Mutating a minibinder against a Paenibacillus AraC/XylS-type helix-turn-helix domain

The surface covered by this binder ran across several short helices of the target and the loops beside them, mixing exposed hydrophobic side chains with charged and polar ones. The target was an HTH AraC/XylS-type domain-containing protein from Paenibacillus, possibly just one domain of it. The binder had 81 residues and faced it mainly with helices 1 and 3.

Target sequence: MFLTPSYLSKLFKTETGKTITDYMIAVRMERAKALLREQQGWKTYEVGEKVGYSDPAYFNKVFKRVVGCTPKEFRERVR

Starting binder: SKLNISRAEARKIVRANAKTMRKEFKSYAKLEARIAKGEDDDEDEDDEELISLIPAKDLARQEKEMFEIYVNFILYLAAKQ

In silico complex, binder last:
């Protein structure tokens, strides 16, 4: 079975509806949202670290741009 | 099942395409860093400078995650048949 790199990328988008890039960001942000709901005792930077962001400011910026609000604001809304 | 590919075989397929996968990963890292930076009217910024906004250990983890996503995707395709 030969899977060229360009074919694998095209097939990924066809089968999942997202580029690999969009998929990775979305999966991480969905996991972060789940942790914010489930782990109310964790600080938001601990949520960021768990999902792969060791810089809290960077995590907050990515989360806000993708989700539309900061992790702290998201947690307040899901109460 | 119709076609069985082991995880080891799927990893071989992804590793055989490693050069292209690294290019895709750089595109991913650039996009994420651009998202974090926002609309600052600096779209001429060098790709290496933009990617440097991401800590090296986070990049390494994210690259491993991308490779594993493709591994799982190949296993999914094999099981789908």
């Amino acid at each position: 079975m030969f899977l060229t790199p360009s074919y694998l990328s095209k097939l990924f988008k066809t089968e999942t509806g997202k580029t690999i890039t969009d998929y990775m960001i979305a999966v991480r942000m969905e996991r972060a949202k789940a942790l914010l709901r489930e782990q109310q005792g964790w600080k938001t930077y601990e949520v960021g670290e768990k999902v792969g962001y060791s810089d809290p400011a960077y995590f907050n910026k990515v989360f806000k741009r993708v989700v539309g609000c900061t992790p702290k604001e998201f947690r307040e809304r899901v109460r | 099942s119709k076609l069985n590919i082991s995880r080891a075989e799927a990893r071989k397929i992804v590793r055989a395409n490693a050069k292209t996968m690294r290019k895709e990963f750089k595109s991913y890292a650039k996009l994420e860093a651009r998202i974090a930076k926002g609309e600052d009217d600096d779209e001429d910024e060098d790709d290496e400078e933009l990617i440097s906004l991401i800590p090296a250990k986070d990049l390494a983890r994210q690259e491993k995650e991308m490779f594993e996503i493709y591994v799982n995707f190949i296993l999914y395709l094999a099981a789908k048949q």

Nothing was measured in a lab: both the structures and the effect of each step were computed predictions. At every step a script mutated the incumbent, meaning the best design so far, and the variant was compared with it. Mutations are always in the binder, and target residues are labelled as such.

Step 1. E32I+I35F+D58H+E65W was predicted to destabilize the complex, so the starting design stayed. E32 and E65 had both formed salt bridges with target R28, and D58 had hydrogen bonded to target S54. All of that went, as did the hydrogen bonds from E32 to target Y53 and Y58. In exchange, I32 lay against target I25 and Y58, F35 spread over target I25, V62, R65 and V66, and W65 covered target M24, V27 and R28. The added packing apparently could not pay for so many lost polar partners.

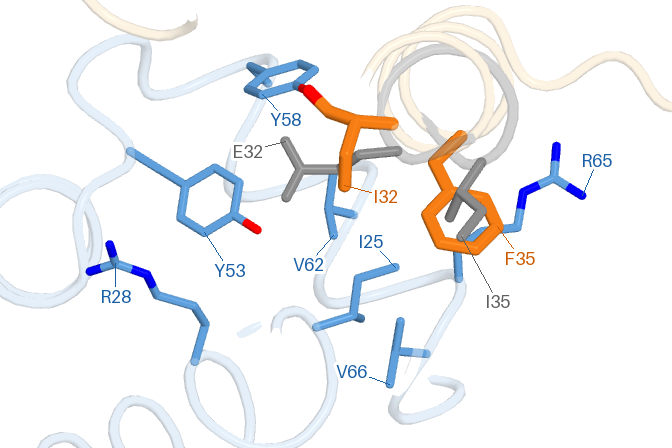
E32I and I35F near target I25, R28, Y58 and R65, with old side chains in gray, new ones in orange and target residues in blue. Throughout, dashed lines are the polar contacts of just the one model drawn; a bond that most other predictions lack is treated as absent in the text.

Step 2. A33E+K37W+R61T+L77V gave a large predicted loss and was dropped. The variant could not be placed reliably, leaving only the old contacts to reason from. R61 had hydrogen bonded to the backbone of target E49 and K50, a reach that threonine probably lacks. L77 had rested on target L11, the backbone of A33 had bonded to target Y58, and K37 had only grazed target R65.

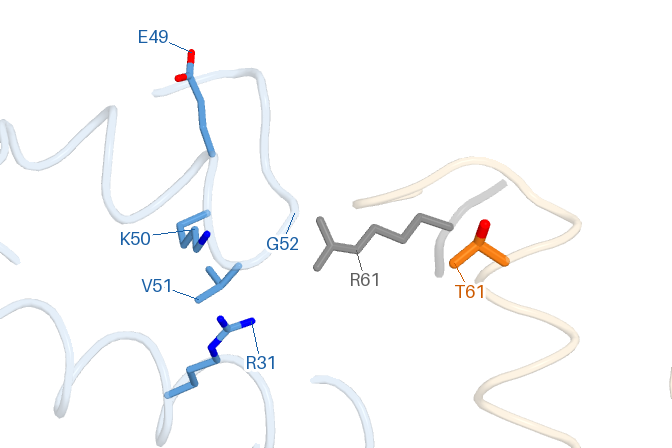
R61T beside target R31, E49, K50 and G52.

Step 3. With L31M+A33K+D58R+Y70E the modelled interface deteriorated sharply, and the incumbent stood. The binder adopted another pose, in which M31, K33 and R58 had no consistent partners. Y70, in helix 3, had sat on target L8, F12 and I20, whereas E70 ended up against target M24 and paired with target R28. Putting a charge on a hydrophobic patch is costly and may have helped displace the binder.

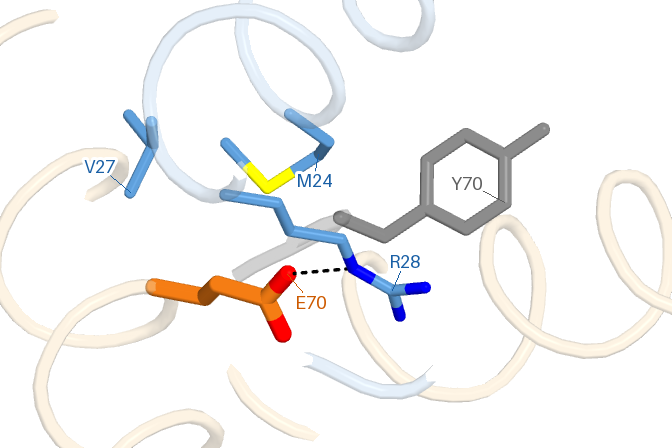
Y70E near target M24, V27 and R28, with the old binder laid onto the new pose.

Step 4. E24Q+E32V+Q62M+I69T was predicted to stabilize the complex and became the incumbent. Q24 traded a hydrogen bond to target S9 for packing on target I20. V32 gave up the glutamate's polar network and settled against target I25 and Y58. M62 largely withdrew from target R28, while T69 kept the isoleucine's neighbours, target F12, I20, Y23 and M24. Elsewhere, the backbone of A36 bonded to target K61, and R61 sat close to the like charge of target R28. These contacts did not clearly explain the gain, but the E32 salt bridge was evidently dispensable with D58 and E65 still present.

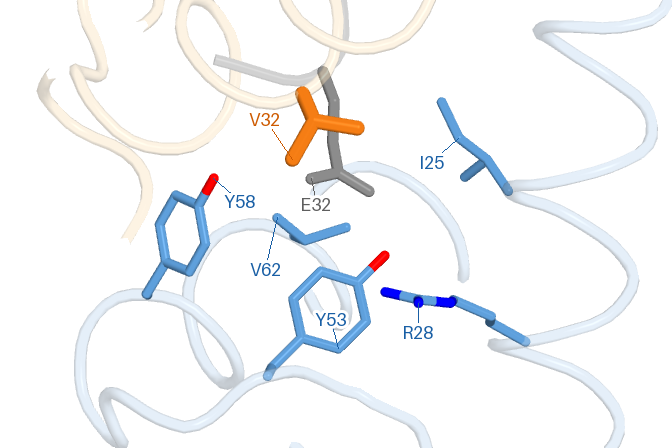
E32V among target I25, R28, Y53, Y58 and V62.

Step 5. Y28R+Y70L was predicted to destabilize the complex severely and was discarded. Y28, in helix 1, had lain across target T21, M24 and I25, but the arginine reached only target T19 and T21. L70 kept target L8 and I20 and lost target F12. Both aromatic rings had covered hydrophobic surface that their replacements left partly bare, a likely cost that a new hydrogen bond from N17 to the backbone of target L3 did not offset.

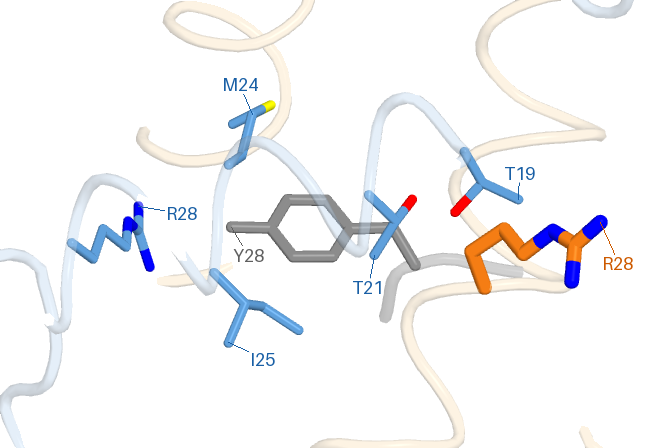
Y28R near target T19, T21, M24, I25 and R28.

Step 6. A large predicted loss followed K57E+D58K+M66S+Y70F, and none of it was kept. No dependable pose emerged. K57 had been marginal, but D58 had bonded to both the side chain and backbone of target S54, and lysine cannot accept hydrogen bonds as aspartate does. M66S shortened a side chain that had touched target I20. Y70F removed just a hydroxyl, and its own effect could not be read in this company.

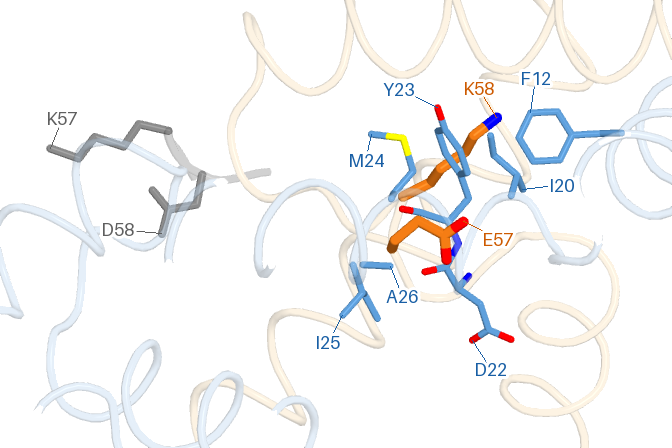
D58K and K57E, with the variant laid onto the earlier design's pose and target F12, I20 and D22 through A26 drawn.

Step 7. M66W+Y70E+Y76I+L77F made the modelled interface much worse and was rejected. W66 extended from target I20 onto target T21 and M24, and F77 reached target L3 and L11. I76 lost the tyrosine's faint contact with target E15. E70 merely brushed target I20, abandoning target L8 and F12, so extra bulk nearby seemed no substitute for the ring at position 70.

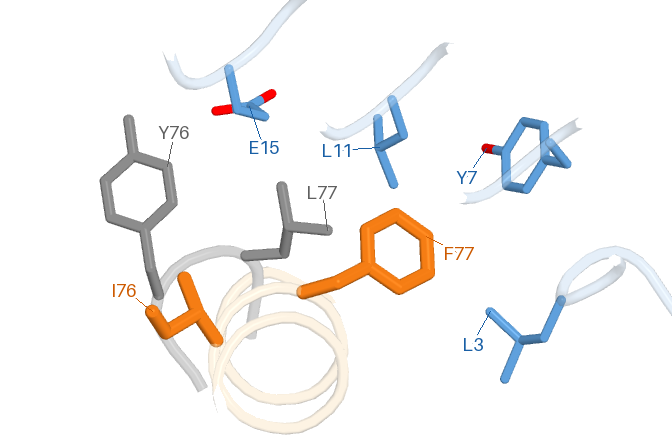
L77F and Y76I near target L3, Y7, L11 and E15.

Step 8. K12A+M66F left the predicted stability essentially unchanged, and the incumbent remained. Position 12 had no lasting target contact either way, and F66 rested on target I20 as methionine had, one hydrophobic group standing in for another. Nearby, Y70 lost target F12 but bonded to target S9, and Y76 bonded to target E15, with no net benefit.

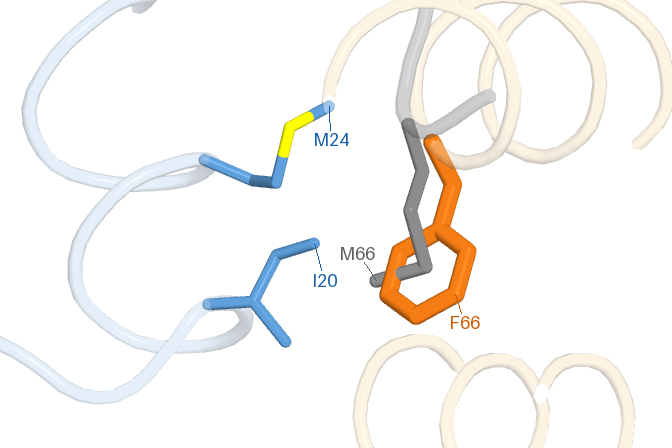
M66F beside target I20 and M24.

Step 9. M21H+L31K came out level in the prediction and was not adopted. H21 only skimmed target L8, where methionine had made no regular contact. K31 kept the leucine's packing on target T21 and I25 and added a salt bridge with target D22. Lysine can do both because its charge sits at the end of a hydrocarbon chain, yet the new bridge brought no overall gain here.

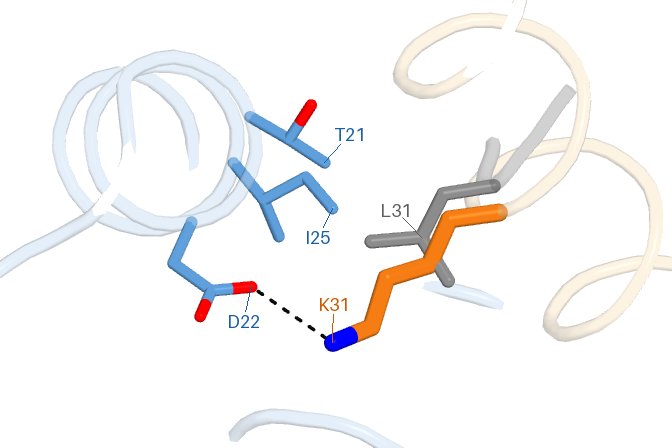
L31K beside target T21, D22 and I25.

Step 10. For T20A+M66F the modelled interface held steady, as did the incumbent. A20 still touched target P5, suggesting that the threonine hydroxyl contributed little. F66 again lay on target I20, and the accompanying hydrogen bond from Y76 to target E15 again came with lost packing between Y70 and target F12.

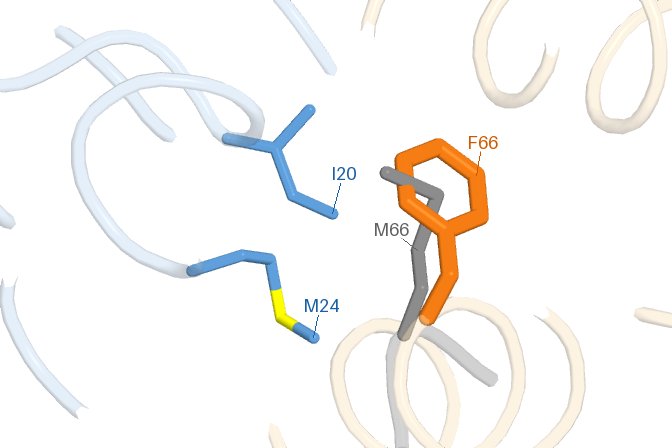
M66F with target I20 and M24.

Step 11. T20I+S27H+Y28I+K37Q produced a predicted loss and was set aside. I20 stayed on target P5, H27 made fuller contact with target T21, and Q37 lost a slight touch on target K61. I28 held target T21 and M24 but no longer reached target I25, and the backbone hydrogen bond to target T21 disappeared. M66 also left target I20. Hydrophobic character at position 28 may not be enough without the tyrosine's reach.

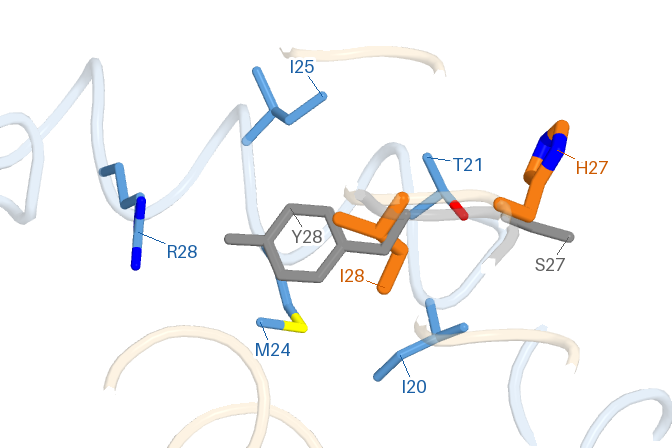
Y28I and S27H near target I20, T21, M24, I25 and R28.

Step 12. The modelled interface improved with L31K+L53Q, which became the new incumbent. K31 again paired with target D22 while lying on target T21 and I25. Q53, in helix 2, just reached target Y58, where leucine had had no persistent contact, and A36 lost its backbone bond to target K61. The salt bridge is a tempting explanation, but it also formed in the neutral step 9. Either L53Q helped or M21H had masked a benefit, so the credit belonged to the pair.

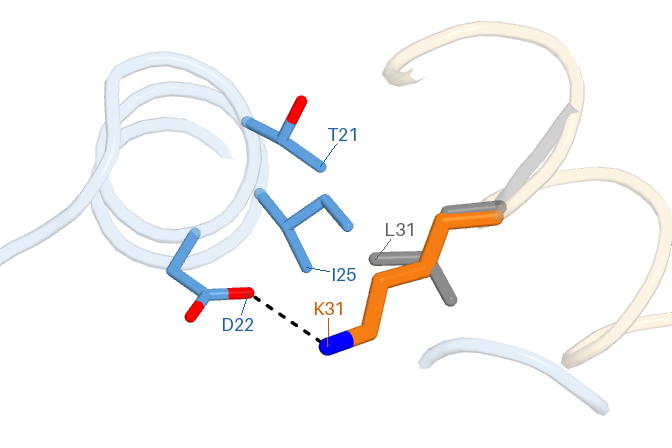
L31K with target T21, D22 and I25.

Step 13. K64R+M66F had no appreciable predicted effect and was not carried forward. Neither basic residue at position 64 engaged the target. F66 touched target M24 as well as target I20, I74 reached target L3, and Y76 bonded to target E15. The broader contact made no evident difference, consistent with methionine already being adequate at position 66.

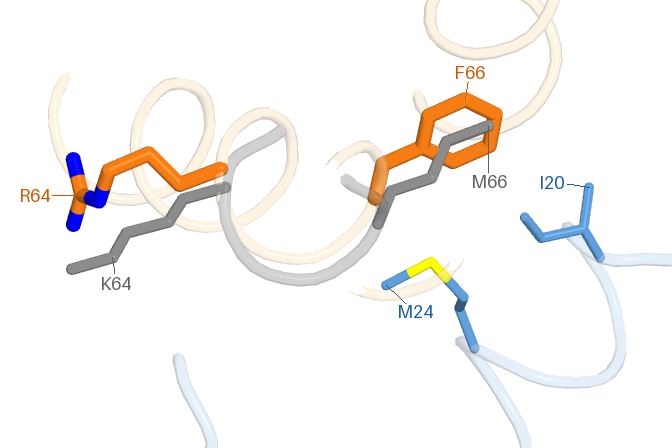
M66F and K64R, with target I20 and M24.

Step 14. K57Y+M62N brought a steep predicted loss, leaving the incumbent in place. Y57 made only glancing contact with target E49 and S54, while N62 hydrogen bonded to target R28, which methionine had hardly reached. Y28 also bonded to target R28, and R61 moved away from target R28 and R31 and gained a salt bridge with target E49, although K31 slipped off target I25. These mostly attractive changes did not account for the result.

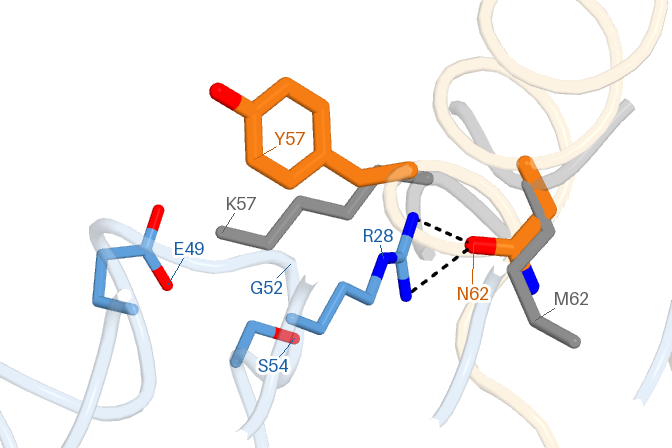
M62N and K57Y near target R28, E49, G52 and S54.

Step 15. N17H+A56K was neutral in the prediction, so the incumbent was retained. H17 kept the asparagine's contact with target P5, added target T4 and hydrogen bonded to the backbone of target L3. Position 56 remained out of contact. Extra interactions at this edge, near the target's N-terminus, seemed to be worth little.

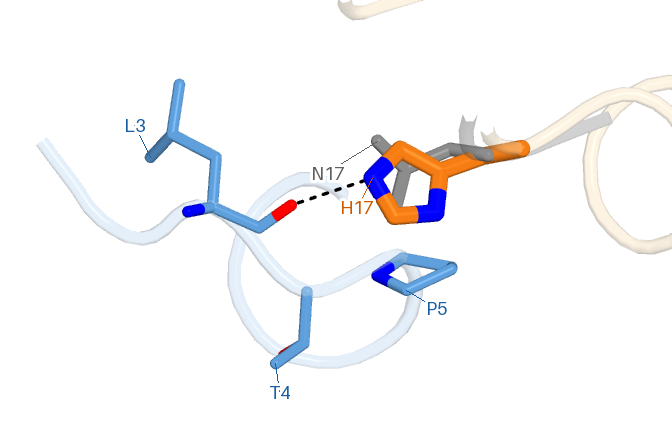
N17H beside target L3, T4 and P5.

Step 16. A36E+E39V+L50K+Y70N was predicted to weaken the complex greatly and was dropped. E36 lay on target Y58 as alanine had, V39 grazed target R65, and position 50 stayed clear of the target. I54 lost its contact with target Y58. The most suggestive change was N70, which was small and polar and scarcely reached target I20, leaving target L8 and F12 without the tyrosine's cover.

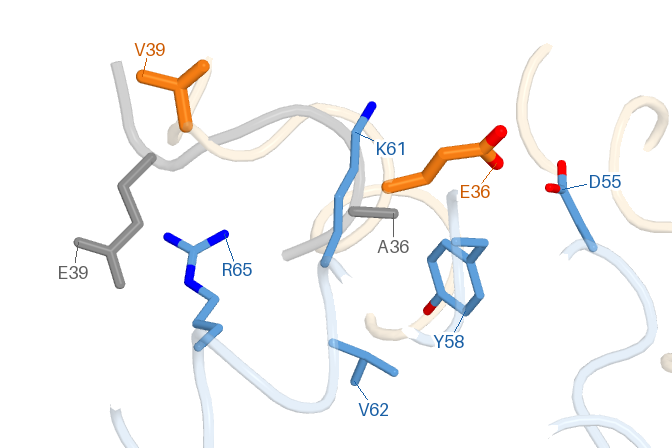
A36E and E39V near target D55, Y58, K61, V62 and R65.

Step 17. L3I+E39L+L50R+R61G caused a predicted loss and was not kept. Positions 39 and 50 made no stable contacts, and I3 only brushed target M1. G61 removed a positive charge from beside target R28 and R31, but also gave up the hydrogen bonds to the backbone of target E49 and K50 and the packing on target G52. Those contacts may have outweighed the repulsion, and glycine could also have loosened helix 3.

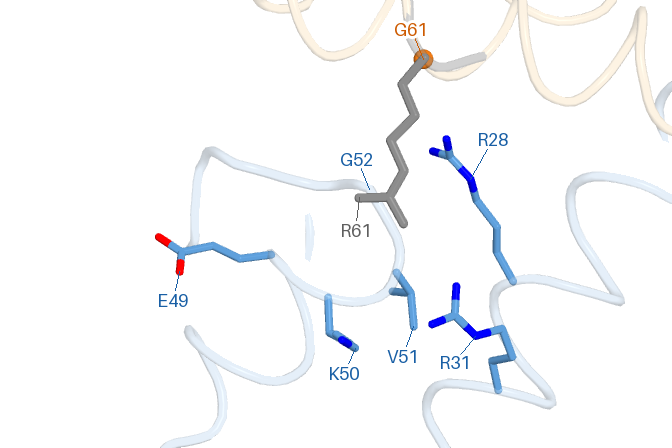
R61G near target R28, R31, E49, K50 and G52.

Step 18. Under I13L+Y28R the modelled interface deteriorated badly, and the incumbent stayed. L13 nearly lost the isoleucine's contact with target L3. The binder's R28 retained target T21 but left target M24 and I25, while K31 came off target T21 and I25 and I35 came off target V62. Since step 5 had uncovered the same patch with Y70L as the partner mutation, Y28R was the likelier cause.

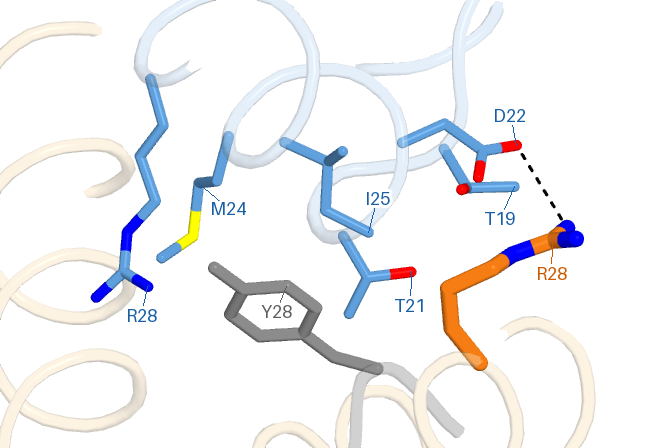
Y28R near target T21, D22, M24, I25 and R28.

Step 19. D58K+F73V resulted in a large predicted loss and was rejected. The complex could not be modelled with confidence. F73 had spanned target L8, L11, F12 and E15, probably too much surface for valine, and D58K again removed the aspartate that bonded to target S54. Either change could have been enough.

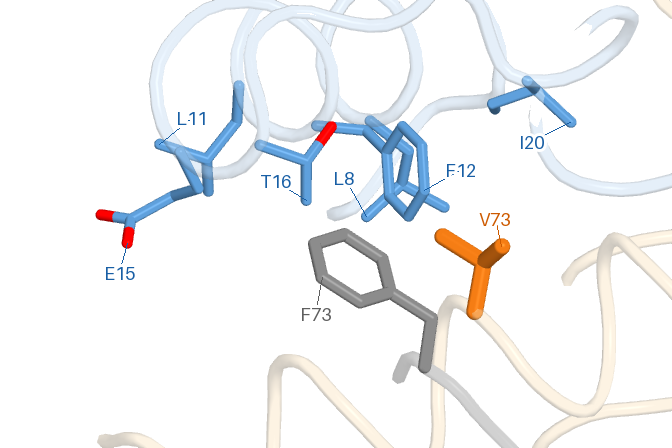
F73V near target L8, L11, F12, E15 and I20.

The best design overall was the incumbent from step 12, carrying E24Q+L31K+E32V+L53Q+Q62M+I69T. Its interface was confidently modelled, and it was predicted to form a more stable complex than the starting design.

Final binder: SKLNISRAEARKIVRANAKTMRKQFKSYAKKVARIAKGEDDDEDEDDEELISQIPAKDLARMEKEMFETYVNFILYLAAKQ

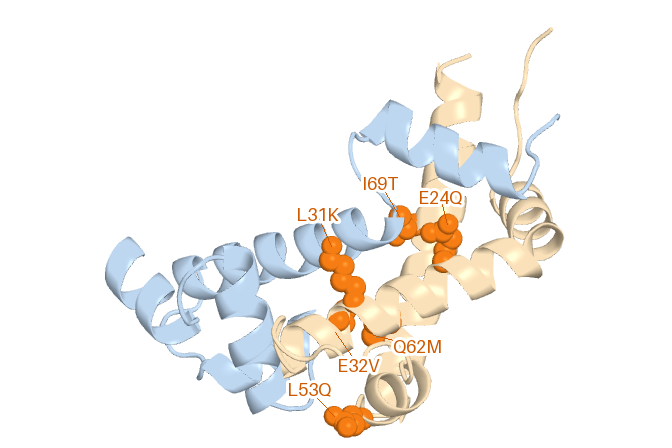
The whole final complex, with the target in pale blue, the binder in pale orange and side chains that differ from the start as orange spheres.

What this target wants has to be inferred from mutations made in groups, but the predictions favored broad aromatic cover of its hydrophobic patches. That meant binder Y28 over target T21, M24 and I25, Y70 over target L8, F12 and I20, and, on thinner evidence, F73 beside it. Every variant that replaced one of these was predicted to be worse. Around them, threonine fitted at position 69, methionine or phenylalanine at 66, and valine at 32.

Among polar contacts, the predictions favored D58 bonding to target S54 and a long hydrogen bond donor, R61, reaching the backbone of target E49 and K50. The best design also kept E65 paired with target R28 and K80 with target E15, and added K31 against target D22, though none was shown to help alone. The changes to avoid, by these predictions, were charged or smaller side chains at the aromatic positions, a basic residue at 58, a short one at 61, and probably removing both acidic partners of target R28 at once. Extra hydrogen bonds around the rim were not, in themselves, a sign of better predicted binding.